# Reading an antibody interface with purine nucleoside phosphorylase

## The starting design

The starting design was an antibody Fv placed against a bacterial purine nucleoside phosphorylase.

Target: MERILVSACLMGRKVRYDGGAKTSSDAWLAGWREEGRLVPFCPEVSGGLPVPRPAAEIEGGAGGAAVLAGAARVLATDGSDVTAEFLAGARGALAVARAHGIRMAVLKEGSPSCGALAVYDGTFQGRKLPGQGVTTALLEQHGIRVFSEEQVPEAAGYLRTLET

Starting heavy and light chains: VH: QVQLQQSGPGLVKPSGTLSLTCAVSGASISSVALWSWVRQSPGRGLEWIGGIWHDGFAEYSPSLKSRVTMSVDQPKNQFSLHLTSVTAADTAVYYCARTDRGKDYWGQGTLVTVSS VL: DIQLTQSPSSLSVSVGDRVTITCRASQAIYNNLAWYQQKPGKAPKLLLYAASKLASGVPSRFSGSGSGTDFTLTISSLQPEDFATYYCQHFYYGQFFGGGTKVEIK

The two are predicted to dock like this:
């Protein structure tokens, strides 16, 4: 049975920067939870960030791959540099994925760690650019396919390819 | 100001191990940064070999990862490259480097020749 | 692997000319692209990062544009010190350099 790494906040855990959750009502996720295939993880908390915490964005309109290449930092609204924590969280996600033989993930869209399709542009003005979060970029660079909560039907299709 | 100074032998026998060290001054190797190695040859141009983070986590070029390792020596403020089982195709100028938010730092370059 | 193709491979130009160099990625890489300048016998020097952001100390005659697959480096008015080889580099799914563009005196 294939395991799926999932953002903890989508499973109801209160680990977002504002102390909240983004619990999903998606039927596929509920079914996968009942099958016992979901492995919840929060890269930012695992990487040492508190709850609540200042919001963070990747600087300069860059994405997660730039952070992994040493070319950009992750900055919080208070000006603090949280790059080390984001890197540790991404590596923690990869380690958990490898320990469970995980080949796919469903992560929270729009997050500087977990965004699959878009990330904020570093201006803290609610503007997004196409791109990936730090954790998403690392997982995909190591062959783990990442979908967001906006792509659950696609994730379900991919899961079928792994199990047939 | 950050400076990178390379050291290591310029001649390596085939099937041997290429070993280079980069000494860092003006910054701590423990700062949050990716410390990289790049090589350049007439036949392949510029090639990223890999990089190692301040905490020892390393990423390697897919084409080289079976033969390459990197390490950080925090007491000496240095990072190192090891490339095993070398052939003539590994003859190149080797650079250590670091990029940090729109600024780059490079070592002076070391020509390594693989020859009997 | 995501390949980078630079065009042209070389240019013969005069001081004061506007120079345009292109870099095409085989797949979309967002803005995960840098430009480097290299003079003979020297290490590369960063010019631009994140496709369009000017590196520290780089003159404003250098500019970059593009996202996705097609990227451009422009020198608005070439200076004598700008004769060099220019490389693009991506850091999306690994790190790879383009083949280079040699800018030489006419």
């Amino acid at each position: 049975m294939e395991r799926i790494l999932v953002s903890a906040c989508l499973m109801g855990r209160k680990v977002r920067y504002d102390g909240g959750a983004k619990t999903s009502s998606d039927a596929w996720l509920a079914g996968w939870r009942e099958e016992g295939r979901l492995v919840p993880f929060c890269p930012e908390v695992s990487g040492g960030l508190p709850v609540p915490r200042p919001a963070a964005e990747i600087e300069g309109g860059a994405g997660g791959a730039a952070v992994l290449a040493g070319a950009a930092r992750v900055l919080a609204t208070d000006g603090s540099d949280v790059t080390a924590e984001f890197l540790a969280g991404a590596r923690g996600a990869l380690a958990v994925a490898r320990a469970h033989g995980i080949r796919m993930a469903v992560l929270k869209e729009g997050s500087p760690s977990c965004g699959a399709l878009a990330v904020y542009d570093g201006t803290f003005q609610g503007r997004k650019l196409p791109g990936q979060g730090v954790t998403t970029a690392l997982l995909e660079q190591h062959g783990i396919r990442v979908f967001s909560e906006e792509q659950v039907p696609e994730a379900a299709g991919y899961l079928r390819t792994l199990e047939t | 100001q950050v400076q990178l100074q390379q050291s290591g032998p310029g001649l390596v026998k085939p099937s041997g191990t290429l070993s280079l060290t980069c000494a860092v001054s003006g910054a701590s190797i423990s700062s949050v940064a990716l410390w990289s190695w790049v090589r350049q040859s007439p036949g392949r141009g510029l090639e990223w070999i890999g990089g190692i983070w301040h905490d020892g986590f390393a990423e390697y070029s897919p084409s080289l990862k079976s033969r390459v390792t990197m390490s950080v020596d925090q007491p000496k403020n240095q990072f190192s490259l090891h490339l095993t089982s070398v052939t003539a195709a590994d003859t190149a100028v080797y650079y250590c480097a670091r990029t940090d938010r729109g600024k780059d730092y490079w070592g002076q370059g070391t020509l390594v020749t693989v020859s009997s | 692997d995501i390949q980078l193709t630079q065009s042209p491979s070389s240019l013969s130009v005069s001081v004061g000319d506007r120079v345009t160099i292109t870099c095409r990625a085989s797949q979309a890489i967002y803005n995960n692209l840098a430009w480097y300048q290299q003079k003979p016998g020297k290490a590369p020097k960063l010019l631009l990062y994140a496709a369009s952001k000017l590196a520290s100390g780089v003159p404003s005659r250098f500019s970059g544009s593009g996202s996705g697959t097609d990227f451009t480096l422009t020198i608005s008015s070439l200076q004598p010190e700008d004769f060099a080889t220019y490389y693009c580099q991506h850091f999306y799914y690994g790190q790879f350099f383009g083949g280079g563009t040699k800018v030489e005196i006419k």

Every structure and binding outcome here was computed, and none was measured. Numbering runs sequentially along each chain.

Heavy W53 lay against target L68, G70, L87 and R91. Heavy F57 also covered that arginine, and heavy D55 formed a salt bridge with it. Light F91 and Y92 sat on the alanine-rich target helix around A65 and A66, light Y30 rested on target P130 and G131, and light Y93 reached target E140 and Q141.

Each mutant was compared with the reference, the best design up to that point, which began as this Fv.

## Heavy L34F and R101E

Predicted affinity after heavy L34F and R101E was essentially unchanged, and the reference stayed. In CDR-H1, phenylalanine touched target A69 as leucine had. In CDR-H3, glutamate escaped the like-charge pairing with target R73 and made a backbone hydrogen bond with target A71, but now lay near the acidic target E59. One repulsion may simply have replaced another.

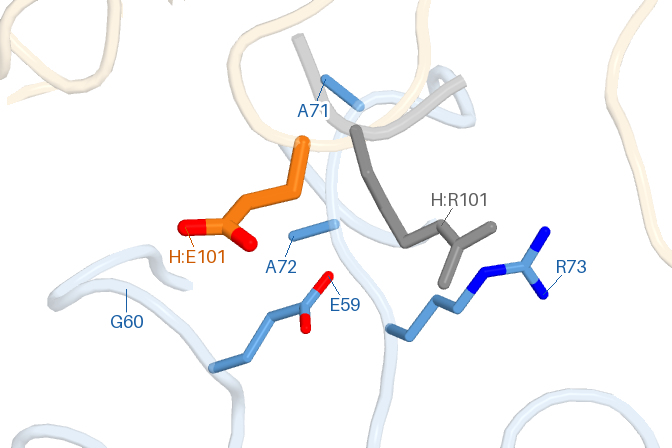
Heavy R101E near target E59, A71 and R73, with the old side chain gray, the new one orange and target residues blue. The close-ups each come from a single predicted structure, whose polar contacts are dashed; a bond that most other predictions lack is treated as absent in the text.

## Heavy L34R

Heavy L34R produced looser predicted binding than the reference and was dropped. Arginine kept the contact with target A69 and added hydrogen bonds to the backbone of target L68 and A69, but heavy W53 lost touch with target R91. The new bonds probably did not repay the cost of fitting a long, charged side chain into a nonpolar spot.

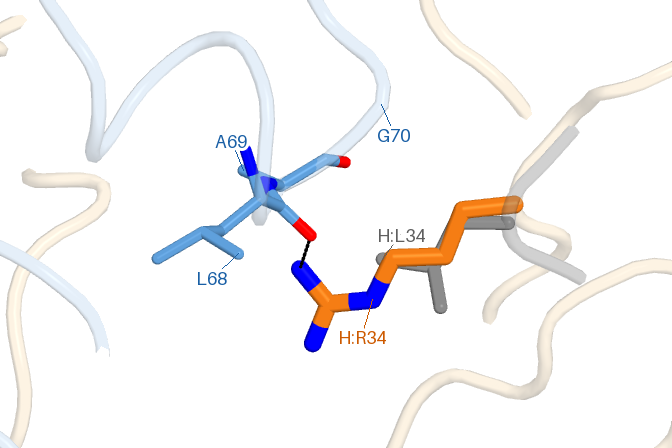
Heavy L34R beside target L68, A69 and G70.

## Heavy V32Y and light Y93R

The computed call for heavy V32Y with light Y93R was no real change, so neither was kept. In CDR-H1, tyrosine retained valine's contact with target A84 but not T83. In CDR-L3, arginine formed a salt bridge with target E140, replacing tyrosine's hydrogen bond there and its packing against E140 and Q141. Gains and losses may have balanced.

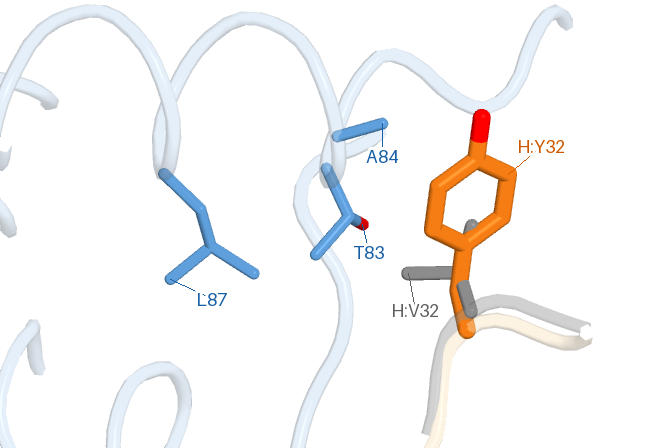
Heavy V32Y beside target T83, A84 and L87.

## Light Y30M and N32H

Modeling suggested that light Y30M with N32H greatly loosened binding, and the pair was discarded. Both positions lie in CDR-L1, where Y30 had covered target P130 and G131 and N32 had grazed target A65 and A66. The mutant could not be placed reliably, so its contacts offered no explanation.

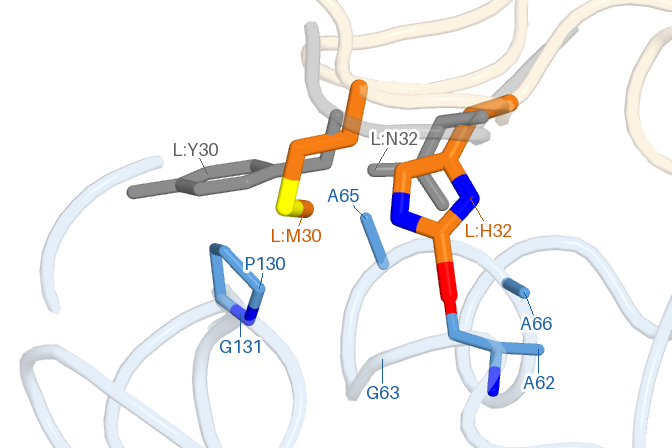
Light Y30M and N32H near target A65, A66, P130 and G131.

## Heavy F57G

Predicted affinity after heavy F57G was sharply reduced, and phenylalanine stayed. Its ring in CDR-H2 had rested against target R91, and the glycine mutant had no dependable bound position. An aromatic face suits arginine's flat, charged end, whereas glycine offers no side chain and may also make the loop more flexible.

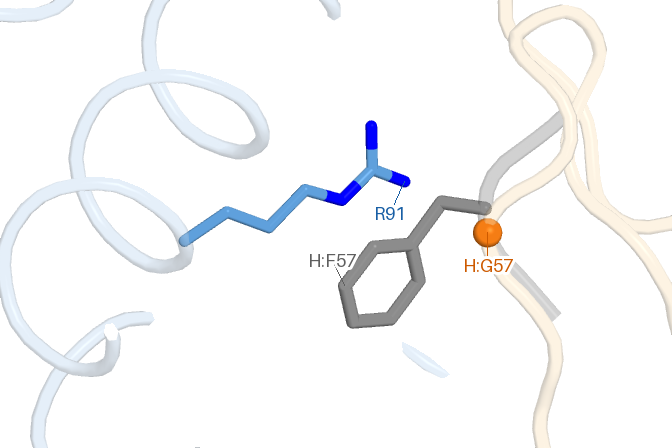
Heavy F57G near target R91, with the mutant laid onto the earlier design's pose.

## Light Y92I and Y93R

Light Y92I with Y93R gave much looser predicted binding and was rejected. These tyrosines had spanned target A65, Q132, E140 and Q141, and without them the pose was uncertain. Y93R had been tolerated alongside heavy V32Y, so suspicion fell on isoleucine or on losing both rings together.

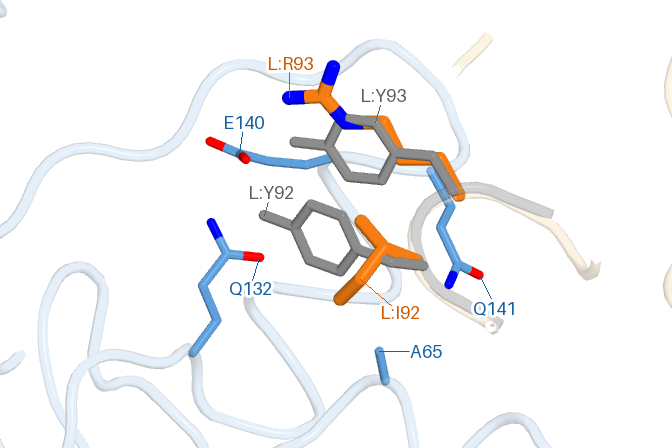
Light Y92I and Y93R near target A65, Q132, E140 and Q141.

## Light Y30N and Y93L

The predicted result for light Y30N with Y93L was a large loss, leaving the reference in place. Asparagine reached target P130 but no longer G131. Leucine still touched target E140 and Q141 but could not hydrogen-bond to E140. Light N31 also lost its bond to the target G61 backbone. Either smaller side chain could have been responsible.

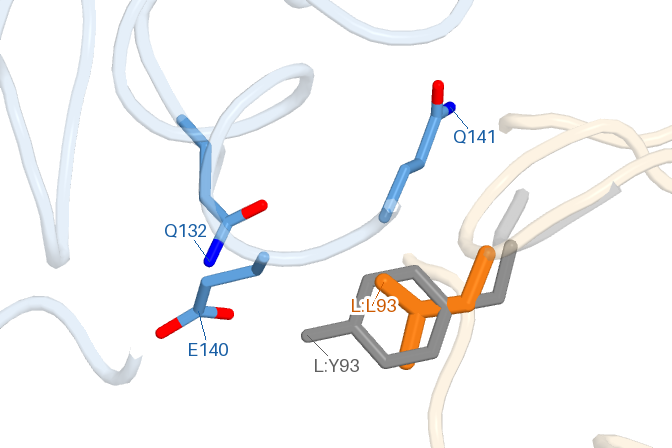
Light Y93L beside target Q132, E140 and Q141.

## Light F91Y and G94L

The modeled complex indicated that light F91Y with G94L tightened binding, and this mutant became the reference. Tyrosine kept the contacts with target A66 and A69 and extended to A71, while position 94 made no consistent contact before or after. Light K53 now hydrogen-bonded to the target G60 backbone, and light Y93 lost its packing against target E140. The longer aromatic may have covered the alanines better, or leucine may have steadied CDR-L3.

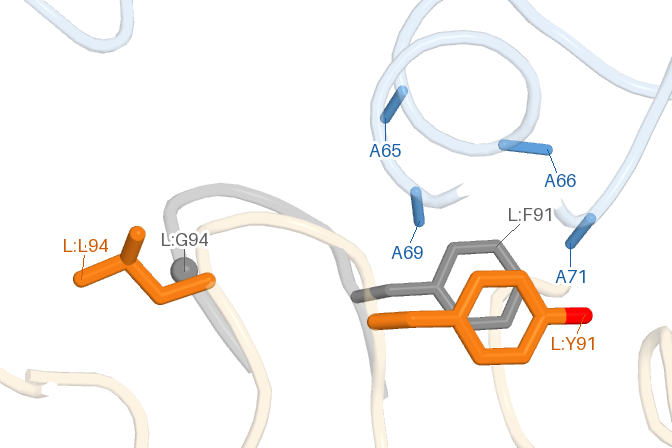
Light F91Y and G94L with target A65, A66, A69 and A71.

## Heavy F57E

Computed affinity after heavy F57E fell steeply, and the change was dropped. Glutamate still lay against target R91 but formed no salt bridge, despite its opposite charge. With heavy D55 already pairing with that arginine, a ring seemed more useful here than another acid.

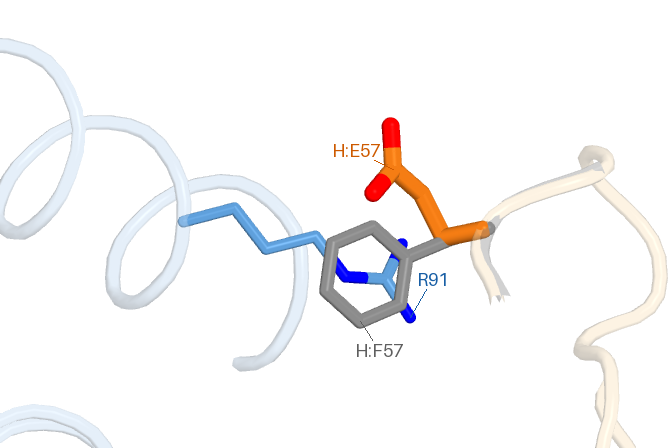
Heavy F57E beside target R91.

## Light Y30Q and N32I

Light Y30Q with N32I produced far looser predicted binding and was not kept. Glutamine lost target P130 and only brushed G131, while isoleucine made glancing contact with target A62, A65 and A66. Light Y92 also lost its hydrogen bond to target Q132. Proline and glycine present a shallow surface that a flat ring plausibly covers better.

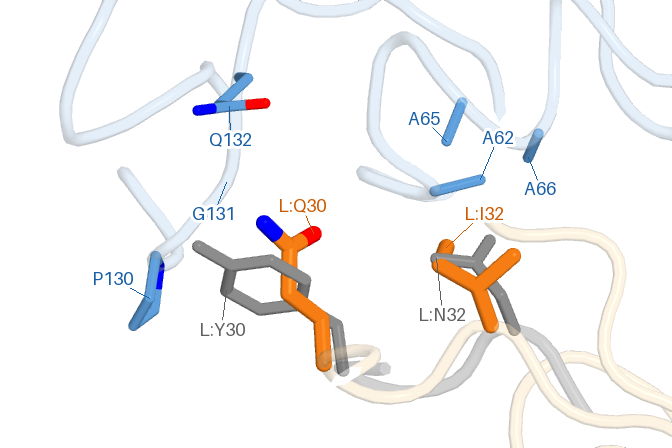
Light Y30Q and N32I near target A62, A65, A66, P130, G131 and Q132.

## Light Y30H and Y91L

The computed call for light Y30H with Y91L was a large loss, so the reference stood. Histidine preserved the contacts with target P130 and G131 and added a hydrogen bond to the P130 backbone. Leucine kept target A71 but gave up A66 and A69, and light Q95 picked up contact with A69. Reduced coverage by position 91 was a plausible cause, though it was not tested alone.

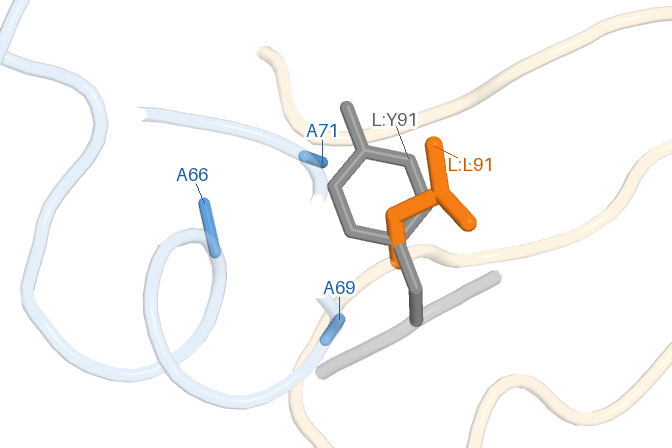
Light Y91L beside target A66, A69 and A71.

## Light Y92V

Modeling suggested that light Y92V loosened binding, and it was set aside. Tyrosine had lain against target A65 and hydrogen-bonded to target Q132 and, through backbone, Q141. Valine only skimmed A65, and light Y91 lost target A71. Like the isoleucine tried earlier, valine branches right beside the backbone, which may suit this loop poorly.

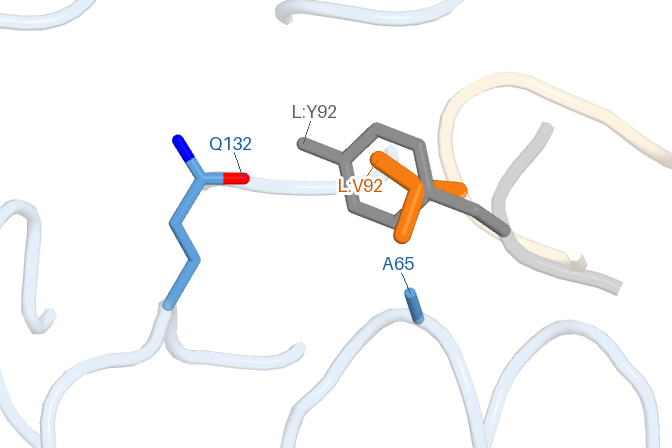
Light Y92V near target A65 and Q132.

## Heavy D55E

Predicted affinity after heavy D55E was reduced, and aspartate stayed. The salt bridge with target R91 survived, and heavy F57 gained contact with target L94 and L138. However, light K53 and Y92 lost their hydrogen bonds to the target. The extra methylene may have shifted the whole Fv at the light chain's expense.

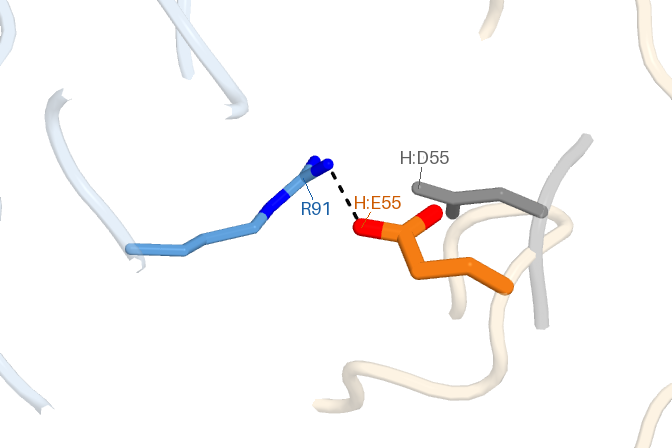
Heavy D55E beside target R91.

## Heavy F57M and light Y91H

Heavy F57M with light Y91H gave much looser predicted binding and was discarded. Methionine still touched target R91, but without an aromatic face. Histidine held target A66 and A69 but fell short of A71, and heavy R101 lost its packing against target R73. Either change could have mattered, since each removed a six-membered ring from the interface.

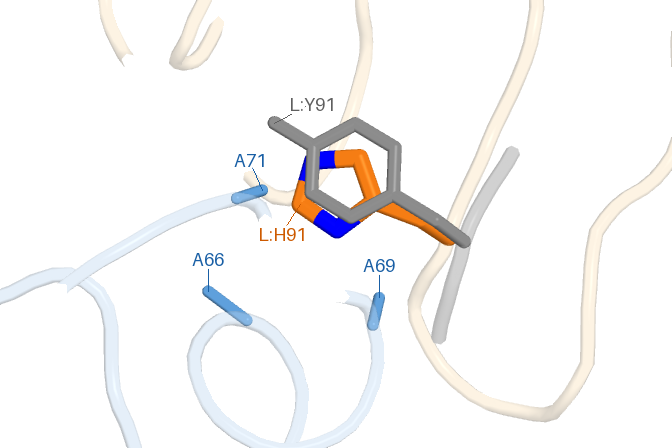
Light Y91H beside target A66, A69 and A71.

## Heavy F57Y and light A50H

The predicted result for heavy F57Y with light A50H was a gain, and both entered the reference. Tyrosine kept a ring against target R91. In CDR-L2, where alanine had made no consistent contact, histidine reached target A62 and A71, although light K53 lost its bond to target G60. Filling that gap may have helped, but the two contributions were not separated.

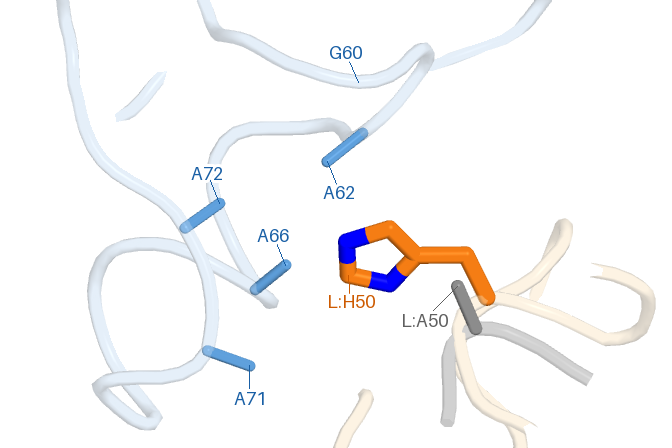
Light A50H near target G60, A62, A66, A71 and A72.

## Light Y92L

The modeled complex indicated that light Y92L tightened binding, and it too joined the reference. Leucine only grazed target A65 and Q132 and gave up tyrosine's hydrogen bonds, while light Y91 lost target A71. Yet light Y93 now hydrogen-bonded to target Q132, and heavy E59 to target Q141. Leucine branches farther from the backbone than valine or isoleucine, and may have let its neighbors settle more favorably.

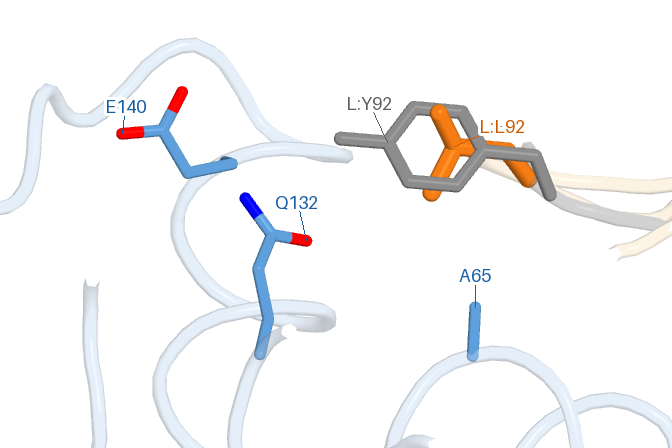
Light Y92L near target A65, Q132 and E140.

## Light H50A and Q95P

Computed affinity after light H50A and Q95P was reduced, so neither was kept. Alanine surrendered histidine's contacts with target A62 and A71, and proline lost glutamine's faint contact with target A69. Light K53 regained its bond to target G60. The outcome fitted a useful role for histidine, although proline could also have distorted CDR-L3.

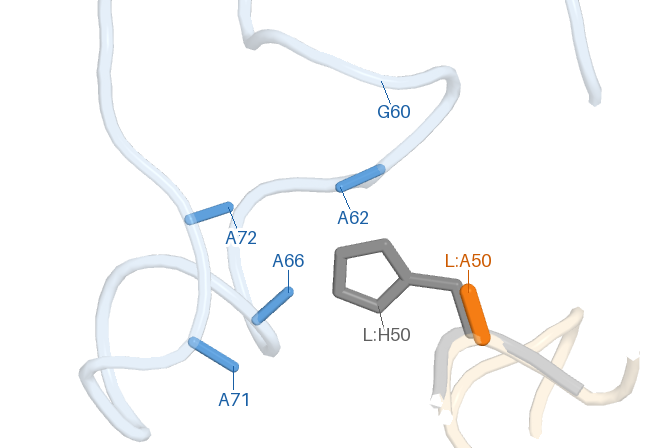
Light H50A near target G60, A62, A66, A71 and A72.

## The final design

The best design carried heavy F57Y and light A50H, F91Y, Y92L and G94L. It was predicted to bind far better than the start, with a confidently modeled interface.

Final heavy and light chains: VH: QVQLQQSGPGLVKPSGTLSLTCAVSGASISSVALWSWVRQSPGRGLEWIGGIWHDGYAEYSPSLKSRVTMSVDQPKNQFSLHLTSVTAADTAVYYCARTDRGKDYWGQGTLVTVSS VL: DIQLTQSPSSLSVSVGDRVTITCRASQAIYNNLAWYQQKPGKAPKLLLYHASKLASGVPSRFSGSGSGTDFTLTISSLQPEDFATYYCQHYLYLQFFGGGTKVEIK

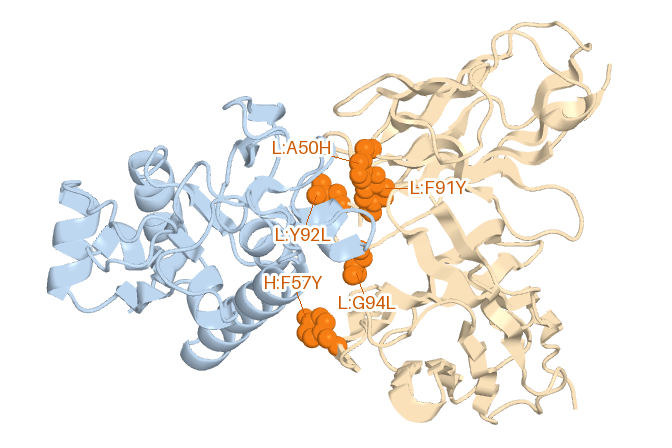
The whole final complex, with the target pale blue, the binder pale orange and side chains that differ from the start as orange spheres.

## What this target wanted from a binder

Around target R91, the predictions favored an aromatic ring at heavy 57 and the shorter acid, aspartate, at heavy 55. Nearby, heavy W53, which was never varied, covered target L68, G70 and L87. Against target A69, heavy 34 appeared to suit a nonpolar side chain.

Over the target's alanine-rich patch, the favored designs had tyrosine at light 91 and histidine at light 50. They retained light Y30 against target P130 and G131, and light Y93 against target Q132, E140 and Q141. All of this evidence came from paired changes, as did that for light L94, which finally touched target Q141. Light 92 did best with leucine, despite little direct contact.

The predictions argued against removing the ring at heavy 57, lengthening heavy 55, placing arginine at heavy 34, or using a beta-branched residue at light 92. Every mutant that replaced light Y30 also fared badly. Overall, they favored broad rings over the target's small side chains, and an added hydrogen bond or salt bridge was no guarantee of tighter predicted binding.